User: Which surface of the target does this 70-residue minibinder cover? The target is a TrbG/VirB9 family P-type conjugative transfer protein from an unclassified Rickettsia, possibly just one domain of it.

Target sequence: MMKFKKFLQLLSLFLFIDITHAYDINHIGYGKEIPLTKDYRIRQYLYNPNEIFLLVIHHGFQSYIEVEKSEAIQTISLGDSYSWSINVLDNRVFIKSLEKYLQTNMTIITNKRIYQFDLVSKELDEYKERDFVYAIKFSYL

Starting binder: MKVVFVQYFEGKYYAFILDLDTDELEEVPAERFEDEDGNIYYRFEYEGKVYDDYDTEEGVETLDSLKEVR

Structure prediction before any mutation:
């Protein structure tokens, strides 16, 4: 009885560990990364119109979001536009945070899709380097 | 066209060079400097040329727009 219960608890922990290993803990409530790249600084997501995607930016440095090559970016809306530098080149949005410890939402509207993001600006000294994102790319169904 | 942006990783600075046509991203080491006026710039070598990328609040730097230093 005790051996079986302990065995079942270990199996449950392995299942939770495997699930947690597939999820970055900072992604709770956000779109899930597809592990198609070996470089964790380049994040690839499956596009889902019902998901919000998290972009953690190292303050003072630039990251970019790439949508599908055939998409034309039409509108970018930010909750706080004063603290962020946003520049569009073709199907890419280049983003730099001008201040540390910021959080805002961002919407990108293209001729095909609507993308929802949370933007977070942090300093490296306070977070693991694996939290920082240099590029976001998408896969589409 | 190639876009340049700097990142800080594992205690070092890097210049990332993104080719917008091929989607290729290259990473080369960079060094942070401050000029006499207090402006921050990053120096890196790419394809046999040395560039200075000034830390500005706005805009996107392209490789062609950067000041080539010998």
């Amino acid at each position: 009885m005790m051996k079986f219960k302990k065995f079942l608890q270990l199996l449950s922990l392995f299942l939770f560990i495997d699930i947690t290993h597939a999820y970055d803990i900072n992604h709770i409530g956000y779109g899930k990364e597809i592990p198609l790249t070996k470089d964790y600084r380049i994040r690839q997501y499956l596009y889902n119109p019902n998901e919000i995607f998290l972009l953690v930016i190292h303050h003072g440095f630039q990251s970019y979001i790439e949508v599908e090559k055939s998409e034309a970016i039409q509108t970018i809306s930010l909750g706080d536009s004063y603290s962020w530098s946003i520049n569009v080149l073709d199907n890419r949005v280049f983003i730099k945070s001008l201040e540390k410890y910021l959080q805002t939402n961002m919407t990108i509207i293209t001729n095909k899709r609507i993308y929802q993001f949370d933007l977070v600006s942090k300093e490296l000294d306070e977070y693991k380097e694996r939290d920082f994102v240099y590029a976001i790319k998408f896969s589409y169904l | 066209m190639k876009v340049v942006f700097v990142q800080y990783f594992e205690g070092k600075y890097y210049a990332f060079i993104l080719d917008l046509d091929t989607d290729e991203l290259e990473e080369v080491p960079a060094e942070r400097f401050e000029d006499e006026d207090g402006n921050i710039y990053y120096r890196f070598e790419y394809e046999g040329k040395v560039y200075d990328d000034y830390d500005t609040e706005e805009g996107v730097e392209t490789l062609d727009s950067l000041k080539e230093v010998r």

Advisor: It covers a surface made mostly of strands. The binder's first strand runs past the target's Phe61, Gln62, Tyr64 and Tyr134, while other binder residues reach a hydrophobic patch around Leu89 and Phe94 and the positive charges of Arg41, Arg92 and Lys96. All structures and binding outcomes here are computer predictions, based on how a model rates the interface, and none is measured.

User: What happens to the binder with p.Val6His/p.Gln7Met/p.Asp19Gln/p.Leu20Asp?

Advisor: Predicted affinity falls sharply, and the model cannot place the variant reliably. In the starting binder, Val6 rests against the target's Phe61, Gln7 hydrogen-bonds to the backbone of target Gln62, and Leu20 lies against target Leu89 and Arg92. Asp19 only grazes that arginine. Both hydrophobic and polar contacts are disturbed, so no single substitution can be blamed.

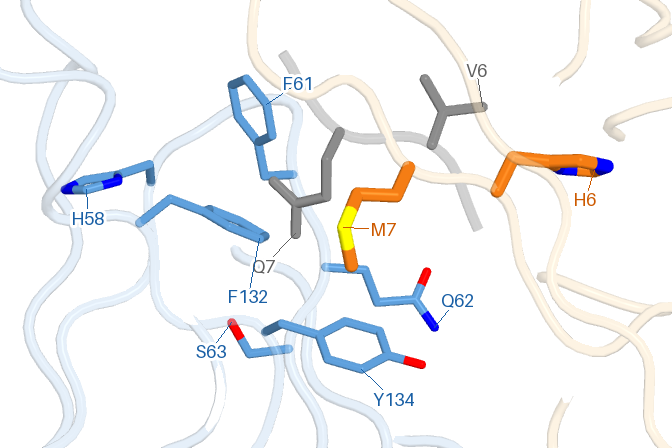
Substitutions p.Val6His/p.Gln7Met near target Phe61, Gln62 and Tyr134, with old side chains gray, new ones orange and target residues blue. Each close-up shows one of several predicted models, with close polar atoms joined by dashes; a bond that most other predictions lack is treated as absent in the text.

User: What about p.Leu18Trp?

Advisor: The variant is expected to be a much weaker binder, and its position on the target is uncertain. Leu18, on the binder's second strand, nestles against the target's Tyr64 and Phe94. Tryptophan is also hydrophobic, but its rigid double ring is probably too large for that space.

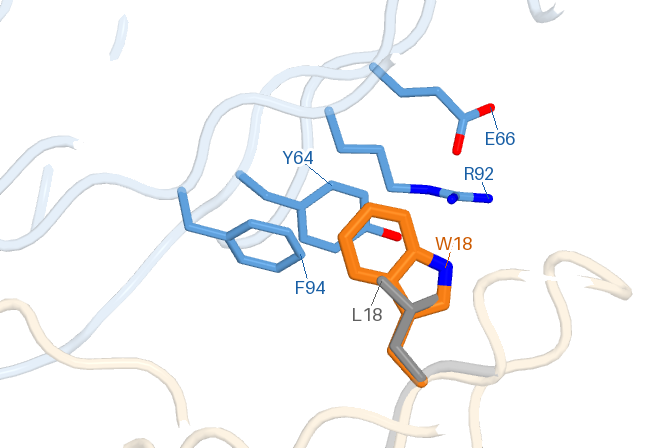
Substitution p.Leu18Trp, laid onto the earlier pose, with target Tyr64, Arg92 and Phe94.

User: And p.Gly11Tyr?

Advisor: Predicted binding is essentially unchanged, so the starting design stays. In this binder loop, glycine brushes the target's Glu129 and tyrosine merely brushes target Tyr127. The added ring seems to find little to hold.

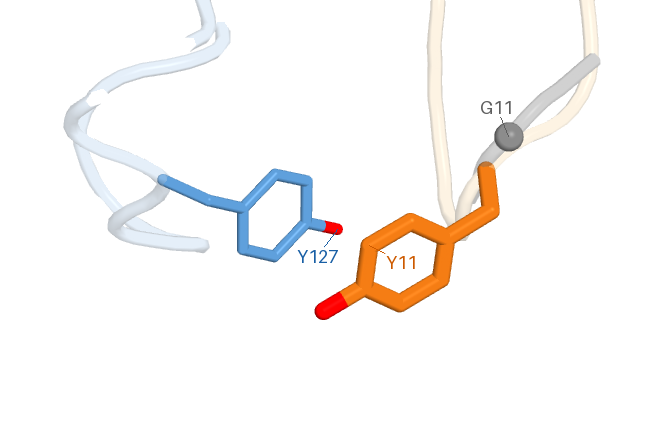
Substitution p.Gly11Tyr beside target Tyr127.

User: How does p.Phe16Leu fare?

Advisor: It comes out ahead in the prediction and becomes the best design so far. On the binder's second strand, Phe16 touches the target's Arg41 and Tyr134, whereas leucine keeps only Tyr134. Binder Asp21 also loses its backbone hydrogen bond to target Lys69. The smaller side chain may fit more easily, but the contacts do not explain the gain.

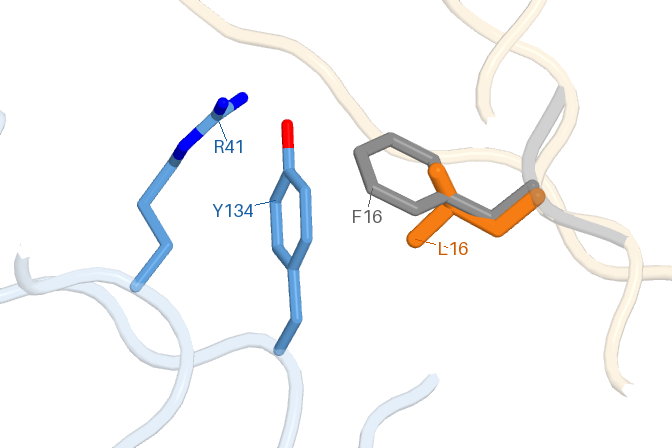
Substitution p.Phe16Leu with target Arg41 and Tyr134.

User: With Leu16 in place, what does p.Gln7Met do alone?

Advisor: The modelled interaction gets weaker. Binder Gln7 hydrogen-bonds to the target's Ser63 and Gln62 backbone while leaning on Tyr134. Methionine preserves the Tyr134 contact but has no amide to make those bonds, which suggests that this site wants a polar group.

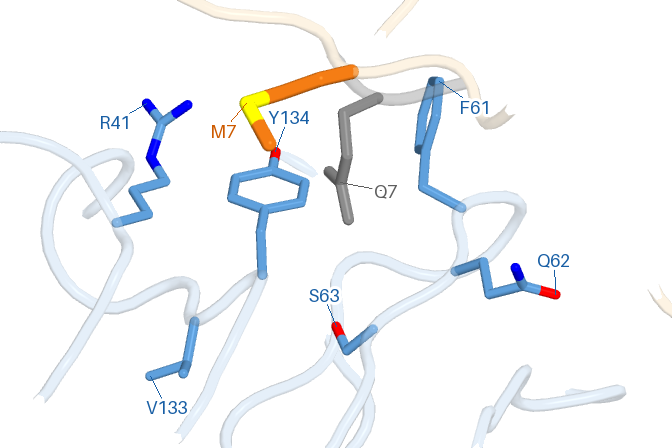
Substitution p.Gln7Met with target Gln62, Ser63 and Tyr134.

User: What about p.Glu27Trp?

Advisor: It is predicted to diminish binding greatly, leaving no dependable binding arrangement. Glu27, on the binder's third strand, forms a salt bridge with the target's Arg41 and a hydrogen bond with Tyr134. A bulky, uncharged ring cannot replace that charge pairing, a likely reason for the loss.

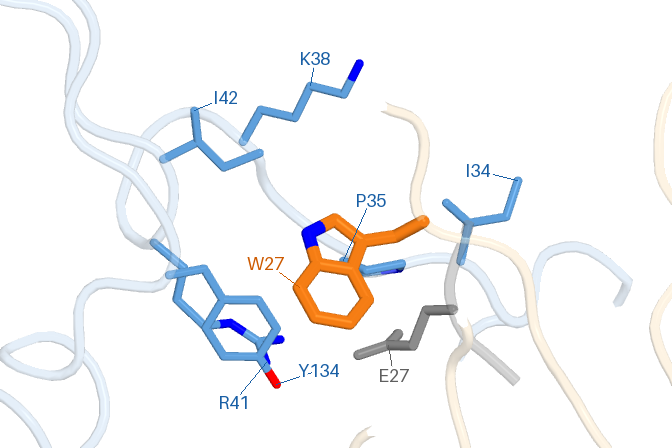
Substitution p.Glu27Trp near target Arg41 and Tyr134.

User: How does p.Phe9His/p.Tyr13Met/p.Leu18Gln/p.Leu20Val compare?

Advisor: It comes out far behind in the prediction, and the binder shifts. Binder His9 hydrogen-bonds to target Glu129 but gives up phenylalanine's contacts with Tyr40 and Arg41. Met13 loses the target's Phe61, Gln18 trades Phe94 for Ile42 and a hydrogen bond to Tyr64, and Val20 loses Leu89. The binder's Gln7 and Tyr8 also lose their hold on target Gln62 and Phe61, respectively. The new polar bonds apparently cannot offset the lost packing.

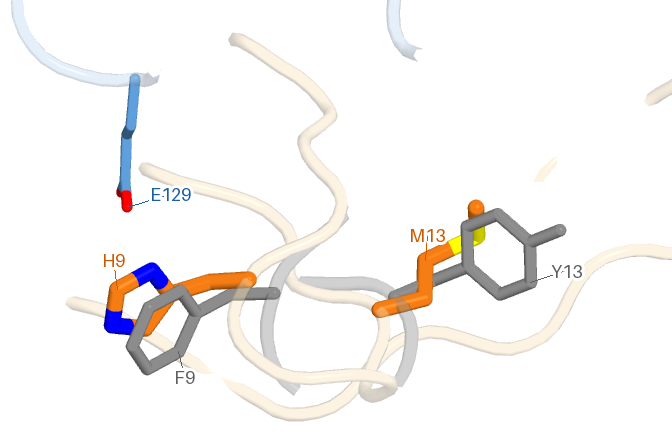
Substitutions p.Phe9His/p.Tyr13Met with target Glu129, the old binder laid onto the new pose.

User: What does p.Glu27Arg do?

Advisor: Predicted affinity drops steeply, and the model finds no convincing placement. The substitution puts a positive charge where the binder's glutamate pairs with the target's positive Arg41. Repulsion may contribute, but neutral tryptophan also fares poorly, so losing the acid is the simpler explanation.

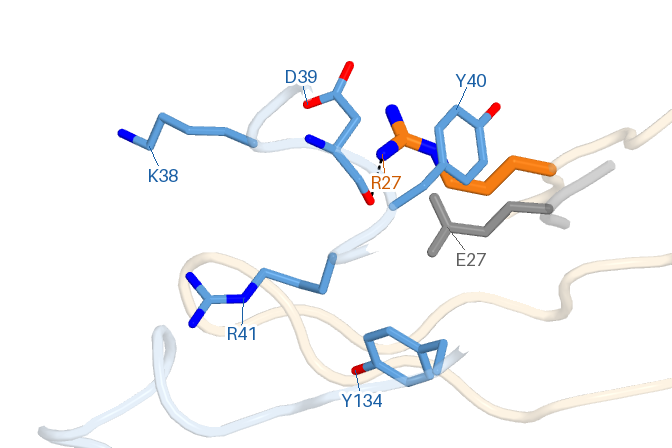
Substitution p.Glu27Arg near target Lys38, Arg41 and Tyr134.

User: And p.Gln7Asn/p.Tyr8Phe/p.Glu10Asp/p.Leu16Phe?

Advisor: This variant is expected to be a weaker binder than the best design so far. Binder Asn7 keeps the bond to the target's Gln62 backbone and swaps Ser63 for His58, while Phe8 still lies against target Phe61 and Leu124. Asp10 retains a backbone bond to target Glu129 but loses the packing there, and Phe16 touches target Tyr134 as leucine does. Restoring Phe16 undoes an earlier gain, though the effects cannot be separated here.

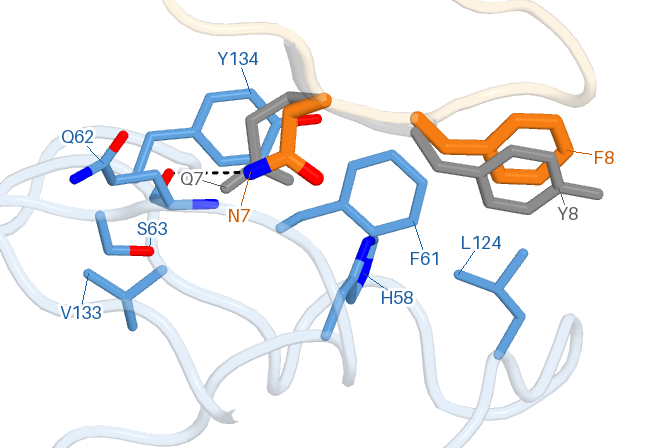
Substitutions p.Gln7Asn/p.Tyr8Phe with target His58, Phe61, Gln62 and Leu124.

User: What about p.Glu10Arg/p.Asp23Leu/p.Glu27Asn/p.Val60Ala?

Advisor: The modelled interaction gets much weaker, with no trustworthy arrangement of the pair. The binder gives up Asp23, which pairs with target Lys69 and Arg92, and Glu27, which pairs with target Arg41. Alanine shortens a loop side chain that sits against target Asn87, Leu89 and Phe94, and Arg10 reverses a charge beside target Glu129. Losing Glu27 might be enough, but it is not isolated.

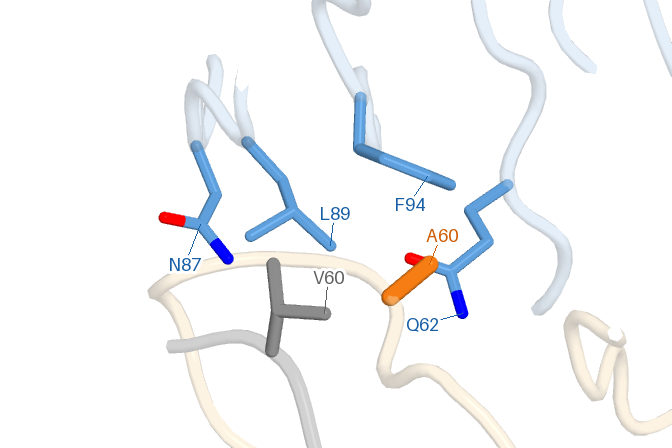
Substitution p.Val60Ala with target Asn87, Leu89 and Phe94.

User: How about p.Val6Leu/p.Gln7Ser/p.Glu27Ser/p.Val60Asn?

Advisor: Together they are predicted to diminish binding severely, and the binder's placement is unresolved. Leu6 adds bulk beside target Phe61, Ser7 may be too short to reach the target's Gln62 backbone, and Asn60 brings a polar group to the target's hydrophobic patch. The acid facing target Arg41 is again gone. Any of these could matter.

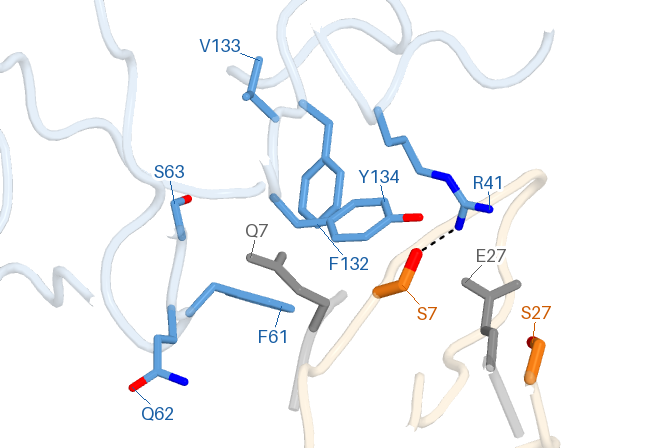
Substitutions p.Gln7Ser/p.Glu27Ser with target Arg41, Gln62, Ser63 and Tyr134.

User: What happens with p.Gln7Glu?

Advisor: Predicted affinity falls a long way, and the binder moves. Its new glutamate forms salt bridges with the target's Arg41 and Arg130 and a hydrogen bond to Tyr134, replacing the bonds to Gln62 and Ser63. Binder Tyr8 comes away from target His58 and Phe61. Unlike an amide, a carboxylate cannot donate a hydrogen bond to a backbone carbonyl, and its charge may draw the strand out of position.

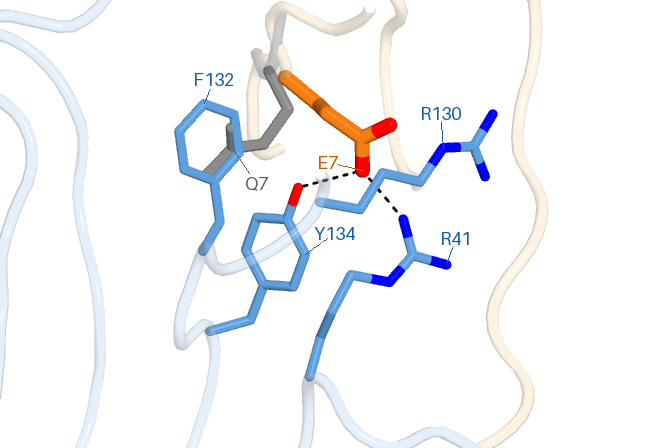
Substitution p.Gln7Glu with target Arg41, Arg130 and Tyr134, the old binder laid onto the new pose.

User: And p.Gln7Asn by itself?

Advisor: It is predicted to boost binding greatly, and joins Leu16 in the best design so far. Binder Asn7 keeps the target's Gln62 backbone bond and Tyr134 contact, though not the Ser63 bond. No contact is added, so the reason is uncertain, but a shorter, less flexible amide may let the strand sit more comfortably. The earlier loss in the variant containing Asn7 therefore probably involves its accompanying substitutions.

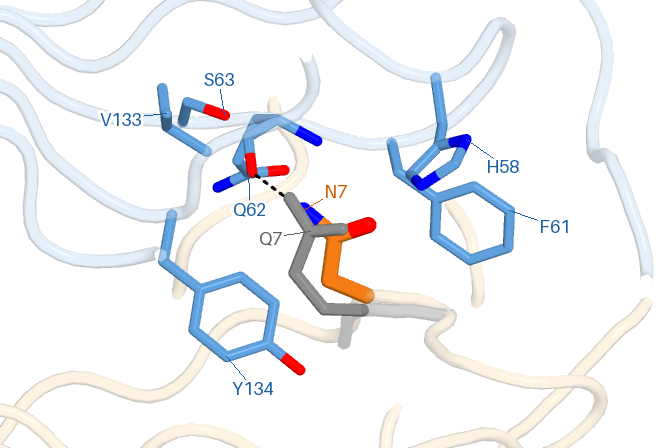
Substitution p.Gln7Asn with target Gln62, Ser63 and Tyr134.

User: From there, what does p.Phe9Val/p.Glu10Ile/p.Tyr13Ile/p.Glu57Asp do?

Advisor: The variant lands far behind in the prediction and cannot be positioned with confidence. The binder loses aromatic rings at Phe9, against target Tyr40 and Arg41, and Tyr13, against target Phe61. Its Glu57, which touches target Ser85 and Leu98, is shortened, while Glu10 has no lasting contact in the best design so far. Reduced packing is a plausible cause, but it cannot be pinned to one position.

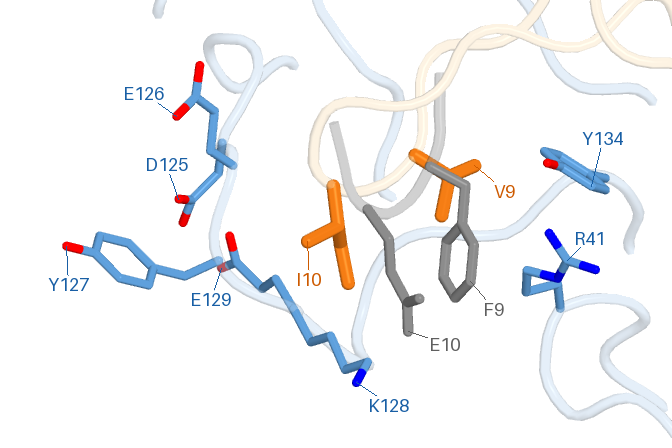
Substitutions p.Phe9Val/p.Glu10Ile, laid onto the earlier pose, with target Arg41, Glu129 and Tyr134.

User: What about p.Asn7Gln/p.Tyr8Lys/p.Glu27Ala/p.Glu57Leu?

Advisor: A much weaker binder is expected. Binder Gln7 keeps asparagine's contacts, and Lys8 still lies along target Phe61 and Leu124 but loses the backbone bond to His58. Ala27 exchanges the bonds to target Arg41 and Tyr134 for contact with Ile34, and Leu57 only skims target Ser85 and Leu98. Reverting position 7 and removing the acid at 27 both fit the single-substitution results.

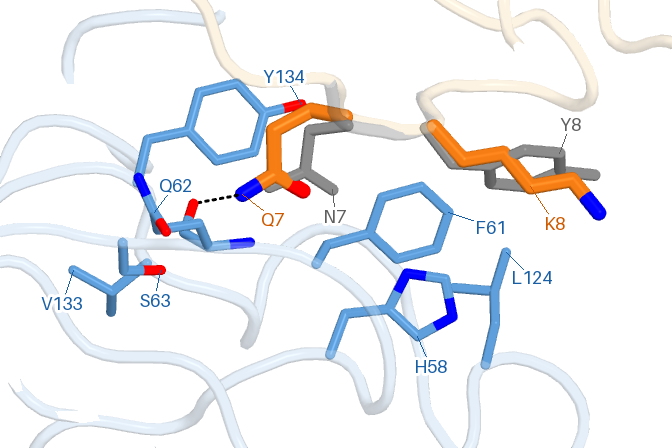
Substitutions p.Asn7Gln/p.Tyr8Lys with target His58, Phe61, Gln62 and Leu124, the old binder laid onto the new pose.

User: How does p.Tyr8Arg/p.Tyr13Leu/p.Asp53Lys/p.Thr62Pro fare?

Advisor: The modelled interaction gets stronger, making this the best design so far. Binder Arg8 keeps tyrosine's contacts with target Phe61 and Leu124 and its backbone bond to His58, and now also rests against that histidine. Leu13 still meets target Phe61, while binder positions 53 and 62 make no sustained contact before or after. Elsewhere, binder Val6 pairs its backbone with target Gln62, Asn7 bonds to target Ser63, and Val3 reaches target Leu89. The first strand seems better seated, but credit belongs to the set.

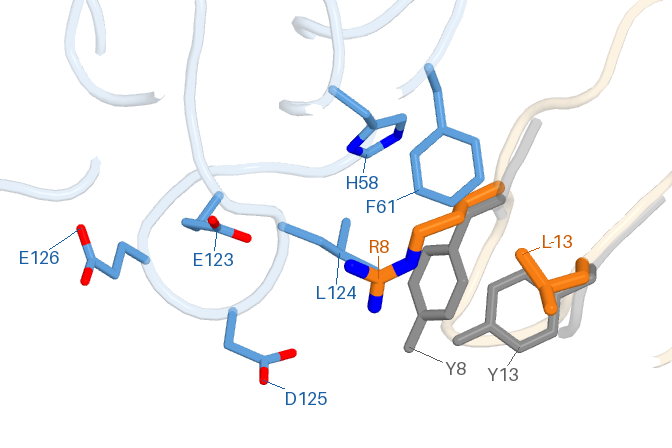
Substitutions p.Tyr8Arg/p.Tyr13Leu with target His58, Phe61 and Leu124.

User: What does p.Glu10Ser add to that?

Advisor: Predicted affinity holds about level, so the substitution is not kept. Binder Ser10 retains the loop's backbone bond to target Glu129 and adds a side-chain hydrogen bond. That bond may be too exposed to water to count for much.

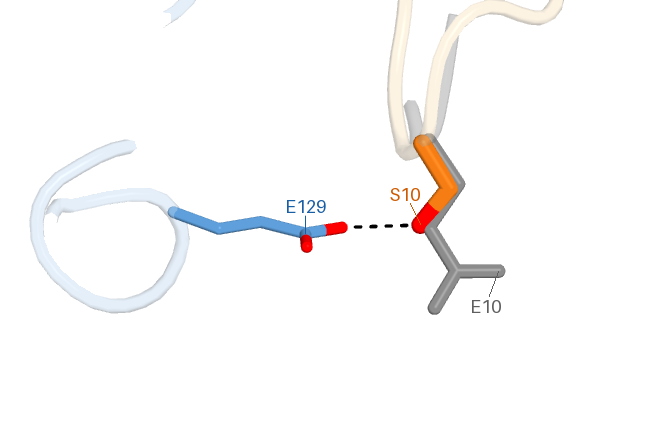
Substitution p.Glu10Ser with target Glu129.

User: And p.Asp19Glu?

Advisor: The prediction hardly moves, and Asp19 stays. Either acid on the binder's second strand only grazes the target's Arg92, so the extra length appears to offer little. As with Ser10, target Asn87 loses contact with binder Val60 and gains a backbone bond from binder Glu58.

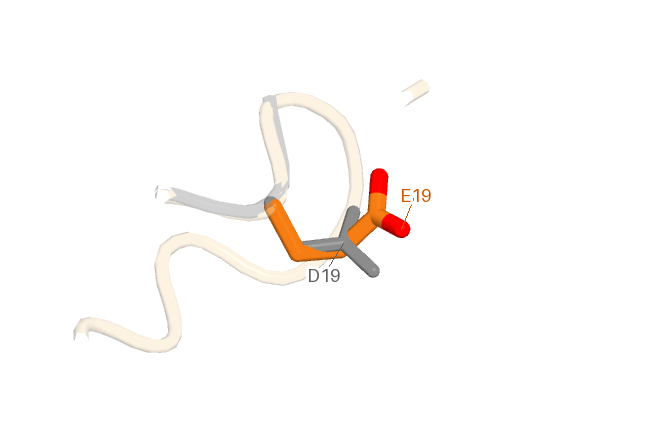
Substitution p.Asp19Glu, with no target residue close enough to be drawn.

User: Which design is best overall, and what does this target want?

Advisor: The best carries p.Gln7Asn/p.Tyr8Arg/p.Tyr13Leu/p.Phe16Leu/p.Asp53Lys/p.Thr62Pro. It is expected to be a much stronger binder than the starting design, and its interface is modelled with confidence.

Final binder: MKVVFVNRFEGKLYALILDLDTDELEEVPAERFEDEDGNIYYRFEYEGKVYDKYDTEEGVEPLDSLKEVR

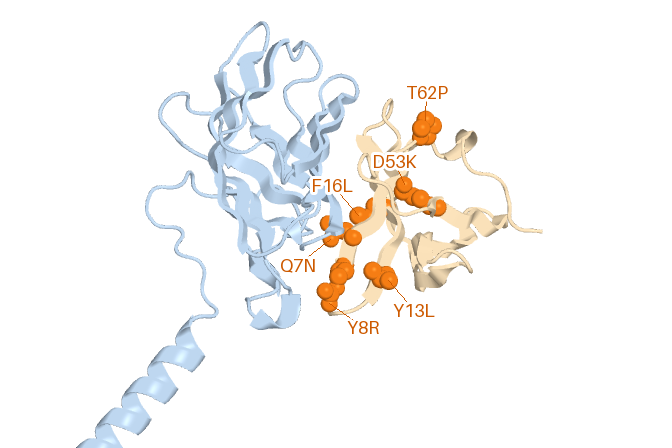
The whole final complex, with the target pale blue, the binder pale orange and side chains that differ from the start as orange spheres.

The predictions favor a binder whose first strand lies closely along the target's Phe61 and Gln62, with a short, neutral amide at binder position 7. They favor glutamate at 27, facing target Arg41 and Tyr134, since every variant lacking it falls far behind. Leucine suits binder position 16, against target Tyr134, and position 18, against target Tyr64.

Evidence from combined substitutions is less direct. It supports binder Arg8 and Leu13 around target Phe61, Phe9 against target Tyr40 and Arg41, Asp23 near target Arg92, and Val60 on the target's Leu89 and Phe94 patch. Binder positions 10, 11 and 19 tolerate the single substitutions tried, with no clear predicted gain.

The predictions argue against methionine or an acid at binder position 7, a bulky ring at 18, and any new polar contact that comes at the cost of moving the first strand.